Scientist: The target is a C-type lectin domain-containing protein from Percomorphaceae: RLWDSLSKNVALLKCSLERIINNSTSTEPHHHSIITARLHTPVHLFTCLSVCVPVCLSGSREDGCCPLDWKLFGSSCYFFSASTLSWNKSRDWCESHQSHLIILTNDKEWDFVTHQTIPELFWVGLSDGRTGRWEWVNQNPYTIDRRRWVPGQPNSWTGHGLGPGDEDCAHLHRSGRLNDAHCSKPMRYICQKHSLRP

The starting binder is a nanobody: EVKLVESGGGLVQPGGSLRLSCAASGSIFSFEYMGWYRQTPGKQRDLVADISRGGIPHYGDSVKGRFTISRDNTKNTVYLQMNSLKPEDTAVYYCYGETPDLRAYWGQGTQVTVSS

Predicted structure:
Amino acid sequence: RLWDSLSKNVALLKCSLERIINNSTSTEPHHHSIITARLHTPVHLFTCLSVCVPVCLSGSREDGCCPLDWKLFGSSCYFFSASTLSWNKSRDWCESHQSHLIILTNDKEWDFVTHQTIPELFWVGLSDGRTGRWEWVNQNPYTIDRRRWVPGQPNSWTGHGLGPGDEDCAHLHRSGRLNDAHCSKPMRYICQKHSLRP
Amino acid sequence: EVKLVESGGGLVQPGGSLRLSCAASGSIFSFEYMGWYRQTPGKQRDLVADISRGGIPHYGDSVKGRFTISRDNTKNTVYLQMNSLKPEDTAVYYCYGETPDLRAYWGQGTQVTVSS
């Protein structure tokens, strides 16, 4: 549909502008003065964003663009919350922002994410409460990779590590490995969605 | 009140060695994890190494093979042997202790400087 296409292009433009502003390295007096002094020019805030936006919109990056405050890695955008919520409220927040709690699929993504999270605690999109089996929020089964867990987690003898399975959710521990905790515990959280591509 | 006190930092030439120690005082807890994080100005603290109560170590990628962590549970003390030091290892090193309920305790930090 035409209005769907226009809406996507506007979102890509806004996303590209926000990325360029966030990635700018500038001294406030020089860069700010240039933008302020040239309200009619390419270095005006809106015009500077326009110059940078054509590069992003033309697909100059295979990976696409992310909204303000979201970090781009691969073909995905990642939001690292500053606030804390329970696991369920974190999941709901991500969903209300056209995203989901992070699903970690490969080593490069693990390294990128944990570089952002250490030394803090962050909920991820993994829980065992529905079935007693660990699964991602998209209900894909999780194959246990014990090198990714803190020692003794998850426990292979009882089907739970720290307590009853009906409240167990996974988070990135301060060391960057997975740990399970009671889903009601407030923690920061990570949302993930596909980047906007031309 | 729990207090973690680091010692053993200082200035060293590239390729040199240092040994950091950190003792918990005033604590009646057993820490599930003890370890070391480091920080350069303007950046978040980064994992150097931690060690579980059971003695299972974990190392950040940049220090594997060069650093060795150990702990003495009877003294509530953690040690970091740092060998083959590089200028990139220059940072403030923070001692860390974590209780089973995920409560974190941090030392005040000790400066390690690796400079030729």

How does it sit, numbering each chain sequentially?

Colleague: Every structure and outcome here is computed, and none is measured. The binder's CDR3 gathers around target R174: E98 forms a salt bridge with it, the L102 backbone hydrogen-bonds to it, and Y96 and A104 lie against it. Framework residues Y37, R45, L47 and W106 cover target I118 and P119. Y33 in CDR1 meets target P151 and H173, while D50 and H58 in CDR2 engage target R177.

Scientist: How would Y to F at position 33 change the interaction?

Colleague: It is predicted to weaken it greatly. Without its hydroxyl, the ring keeps target P151 but trades H173 for V150, and binder L102 loses target H171. The starting sequence remains the working design.

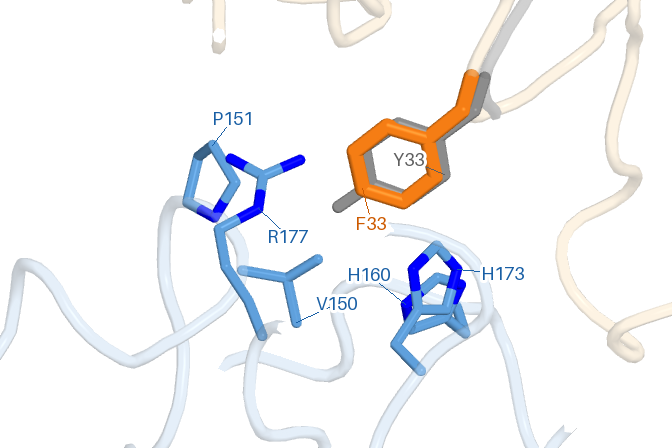
Y to F at position 33, old side chain gray and new orange, with target residues including V150, P151 and H173 in blue. The close-ups each come from a single predicted structure, whose polar contacts are dashed; some don't hold up in repeat predictions, and the text doesn't count them.

Scientist: Weaker or stronger: the binder with L to Y at position 102?

Colleague: Much weaker, by prediction. This CDR3 leucine nestles against target L121, H171 and K185. Tyrosine may be too bulky there, but the mutant cannot be placed reliably, so its contacts are unknown.

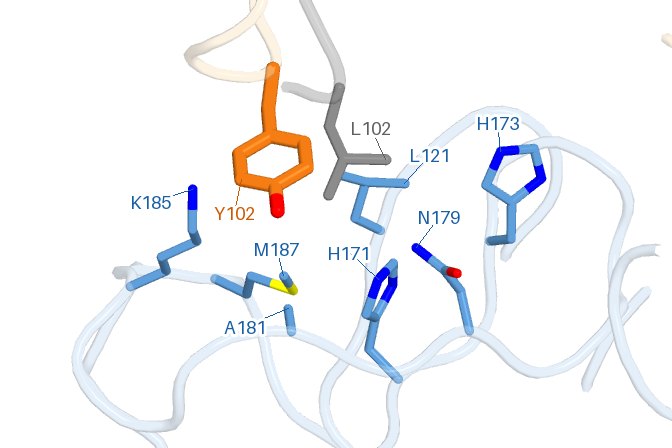
L to Y at position 102, with target L121, H171 and K185.

Scientist: Can you tell me whether Y to S at position 96 damages the interface?

Colleague: No, it is expected to benefit binding, and this mutant becomes the working design. Tyrosine leans on target R174, whereas the small serine makes no lasting target contact. The contacts alone don't explain the gain.

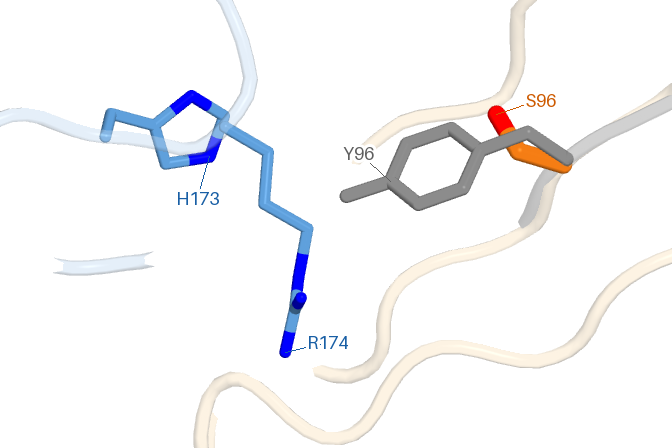
Y to S at position 96, with target H173 and R174.

Scientist: Is the binder improved by D to M at position 50?

Colleague: It appears not; predicted binding worsens sharply. Aspartate pairs with the positive charge of target R177, which neutral methionine cannot do. That may be the cost, though the mutant's placement is uncertain.

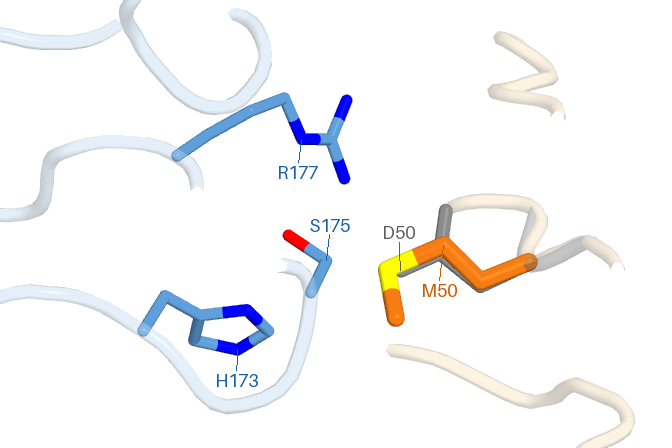
D to M at position 50, overlaid on the earlier design's pose, with target S175 and R177.

Scientist: How would L to S at position 102 change the interaction?

Colleague: It would weaken it greatly, according to the prediction. Serine preserves the backbone hydrogen bond to target R174 but gives up leucine's contacts with target L121 and K185. The nonpolar side chain seems to matter in its own right.

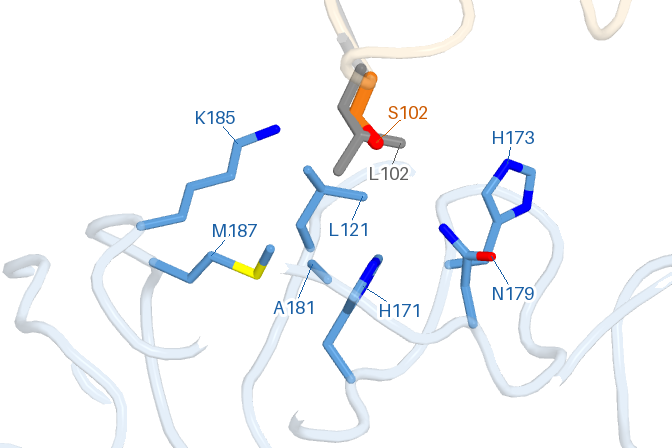
L to S at position 102, with target L121, H171 and K185.

Scientist: Weaker or stronger with H to E at position 58?

Colleague: Far weaker, as modelled. Histidine rests against target R177. Glutamate adds a salt bridge to it, a hydrogen bond to target S175 and contact with target P151. However, binder K64 now lies near target R177. Repulsion between those positive charges, or the cost of burying glutamate, might outweigh the additions.

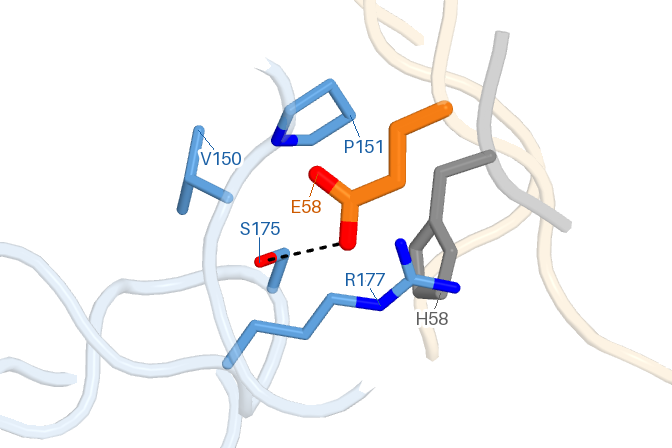
H to E at position 58, with target P151, S175 and R177.

Scientist: Does Y to H at position 33 damage the interface?

Colleague: Yes, binding is predicted to suffer badly. In the working design, tyrosine lies against target V150 and P151. A smaller, more polar ring may suit that nonpolar patch poorly, but no dependable pose shows what it does.

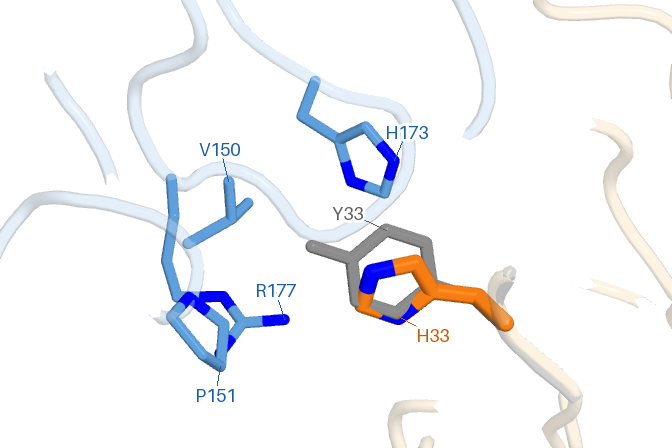
Y to H at position 33, overlaid on the earlier design's pose, with target V150 and P151.

Scientist: Is the binder improved by Y to W at position 33?

Colleague: It appears not; computed binding hardly changes, so tyrosine stays. Tryptophan keeps target P151 and loses V150. Its broad ring may supply enough nonpolar surface to compensate.

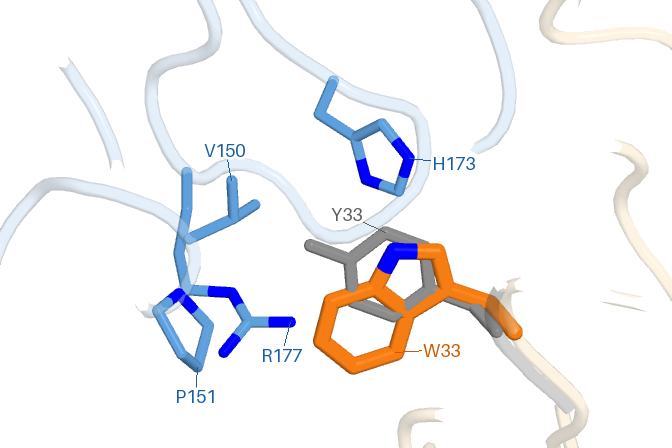
Y to W at position 33, with target V150 and P151.

Scientist: How would D to P at position 101 change the interaction?

Colleague: It is expected to weaken it severely. This CDR3 aspartate only grazes target K185, yet with proline the binder has no trustworthy placement. Proline restricts the backbone and removes its amide hydrogen, which could distort the loop beside binder L102.

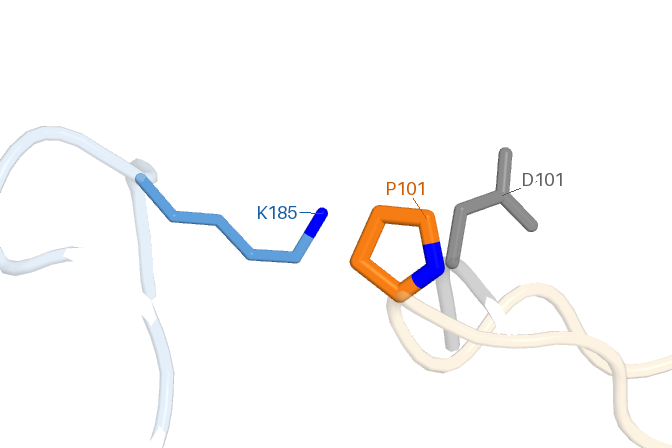
D to P at position 101, overlaid on the earlier design's pose, with target K185.

Scientist: Weaker or stronger with L to F at position 102?

Colleague: Much weaker in the prediction. Leucine fits against target L121 and K185, while the mutant's contacts are unresolved. Since phenylalanine is also hydrophobic, the site probably selects for size and shape too.

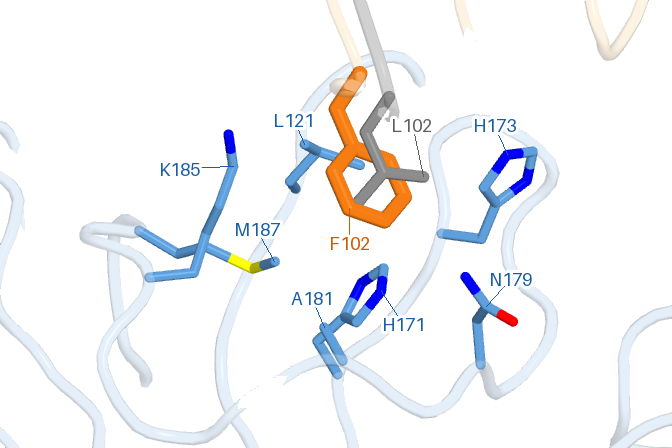
L to F at position 102, with target L121, H171 and K185.

Scientist: Does Y to F at position 33 damage the interface of the current working design?

Colleague: No, it is predicted to benefit binding, and F33 joins S96 in the working design. Phenylalanine retains target V150 and P151 and adds H173. With binder Y96 present, the same change loses that histidine contact, so its effect seems to depend on position 96.

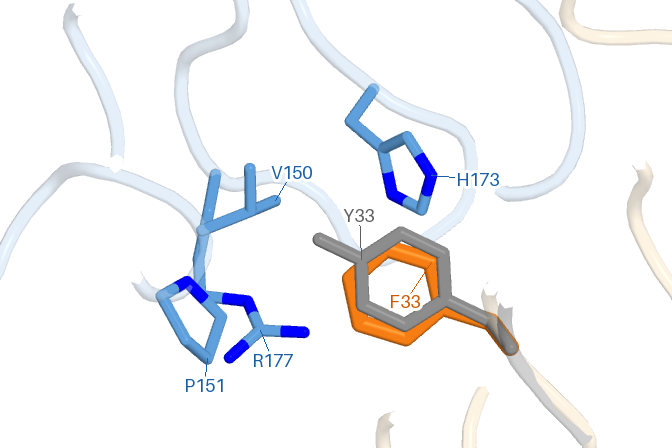
Y to F at position 33, with target V150, P151 and H173.

Scientist: Is the binder improved by H to L at position 58?

Colleague: It appears not; modelled binding worsens. Leucine still touches target R177, and binder Y37 gains packing against target R174. But binder D50 loses its salt bridge and F33 loses target P151, suggesting that position 58 influences how other residues sit.

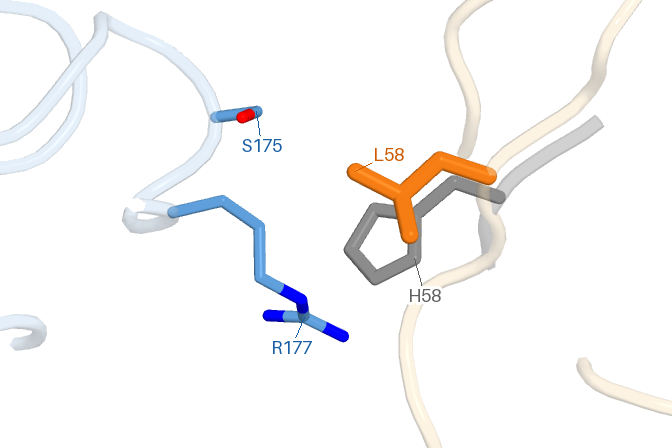
H to L at position 58, with target S175 and R177.

Scientist: How would D to Y at position 50 change the interaction?

Colleague: It would greatly weaken predicted binding. Tyrosine swaps the salt bridge with target R177 for contact with S175, and binder F33 loses target P151 and H173. Binder H58 gains a hydrogen bond to target R177, and Y37 gains packing against target R174, apparently too little compensation. As with methionine, the missing charge is a plausible cause.

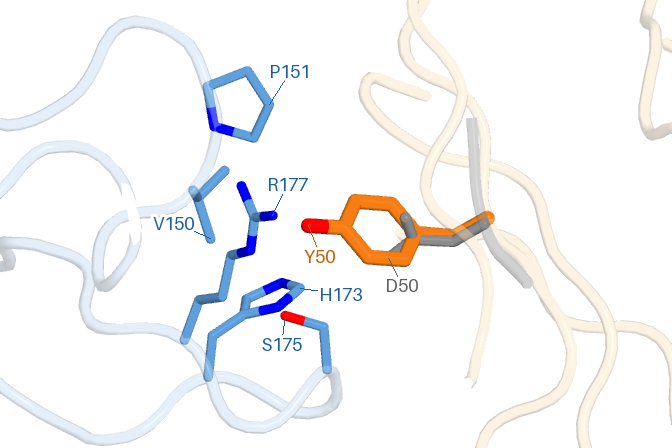
D to Y at position 50, with target H173, S175 and R177.

Scientist: Weaker or stronger with F to I at position 33?

Colleague: Weaker, as computed. Phenylalanine spans target V150, P151 and H173, while isoleucine merely brushes V150 and H173, probably lacking the ring's reach. Binder L47 also loses target I118, although H58 gains a hydrogen bond to target R177.

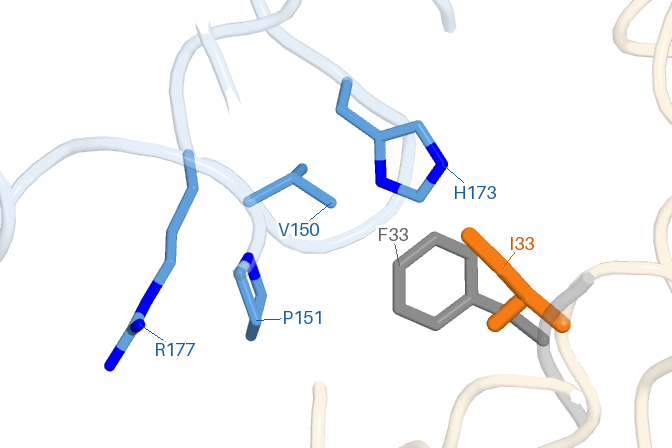
F to I at position 33, with target V150, P151 and H173.

Scientist: Can you tell me whether H to W at position 58 damages the interface?

Colleague: Yes, binding is expected to suffer heavily. Both rings contact target R177, but binder Q44, in the framework, loses its hydrogen bond to the backbone of target I118. The larger double ring may shift the whole binder.

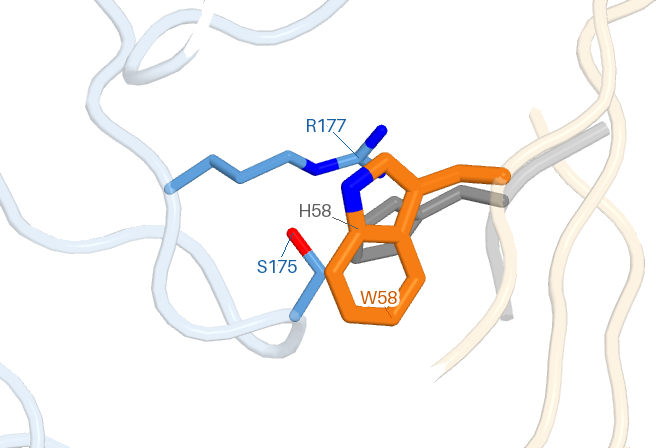
H to W at position 58, with target S175 and R177.

Scientist: Is the binder improved by H to F at position 58?

Colleague: It appears not; predicted binding stays about level, so histidine remains. Phenylalanine keeps target R177 and adds S175. A single flat ring seems sufficient beside the arginine.

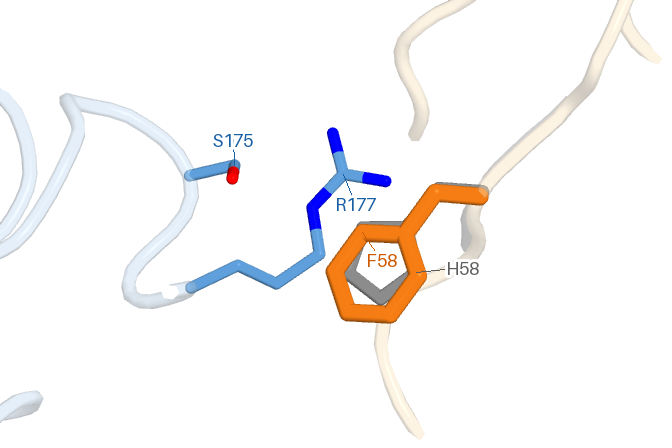
H to F at position 58, with target S175 and R177.

Scientist: How would H to Y at position 58 change the interaction?

Colleague: It likely wouldn't, going by the prediction, and the change is not kept. Tyrosine likewise holds target R177 and adds S175, with no evident benefit from its hydroxyl.

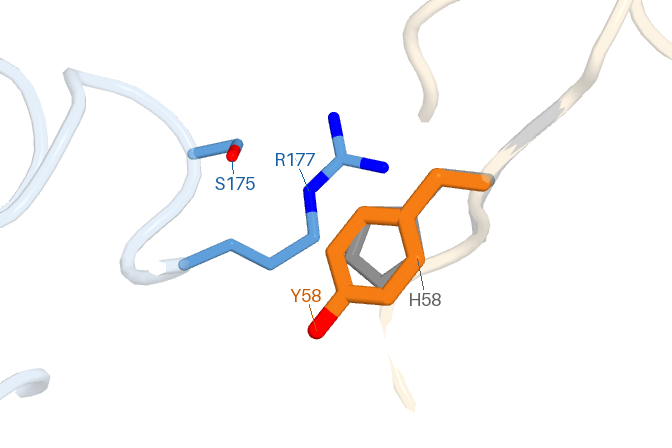
H to Y at position 58, with target S175 and R177.

Scientist: Which design comes out best overall?

Colleague: The one with Y to S at position 96 and Y to F at position 33: EVKLVESGGGLVQPGGSLRLSCAASGSIFSFEFMGWYRQTPGKQRDLVADISRGGIPHYGDSVKGRFTISRDNTKNTVYLQMNSLKPEDTAVYYCSGETPDLRAYWGQGTQVTVSS

It is predicted to bind far better than the start, with a confidently modelled interface.

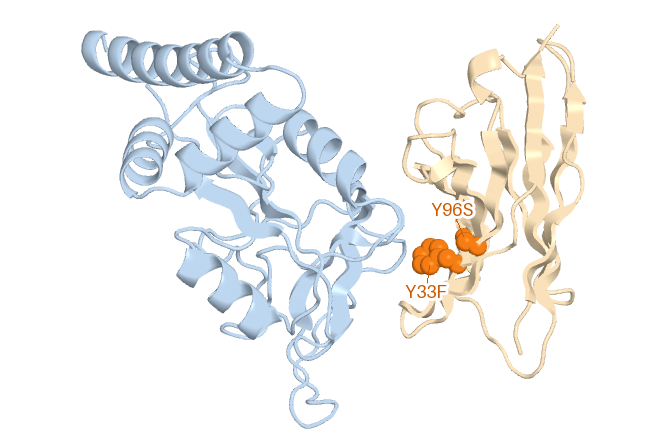
The final complex, target pale blue and binder pale orange, with the changed side chains F33 and S96 as orange spheres.

Scientist: What does this target want from a binder?

Colleague: The predictions favor a ring at binder position 33 against target V150, P151 and H173, preferably phenylalanine when serine occupies 96. They favor aspartate at 50 to pair with target R177, a single ring at 58 beside that arginine, and leucine at 102 against target L121, H171 and K185. Binder E98 pairing with target R174 and the framework covering target I118 and P119 also carry the modelled interface, though no mutant tests them directly.

They disfavor methionine or tyrosine at 50, histidine or isoleucine at 33, glutamate, leucine or tryptophan at 58, proline at 101, and serine or bulky rings at 102. They also disfavor phenylalanine at 33 while tyrosine remains at 96, so those two positions are best judged together.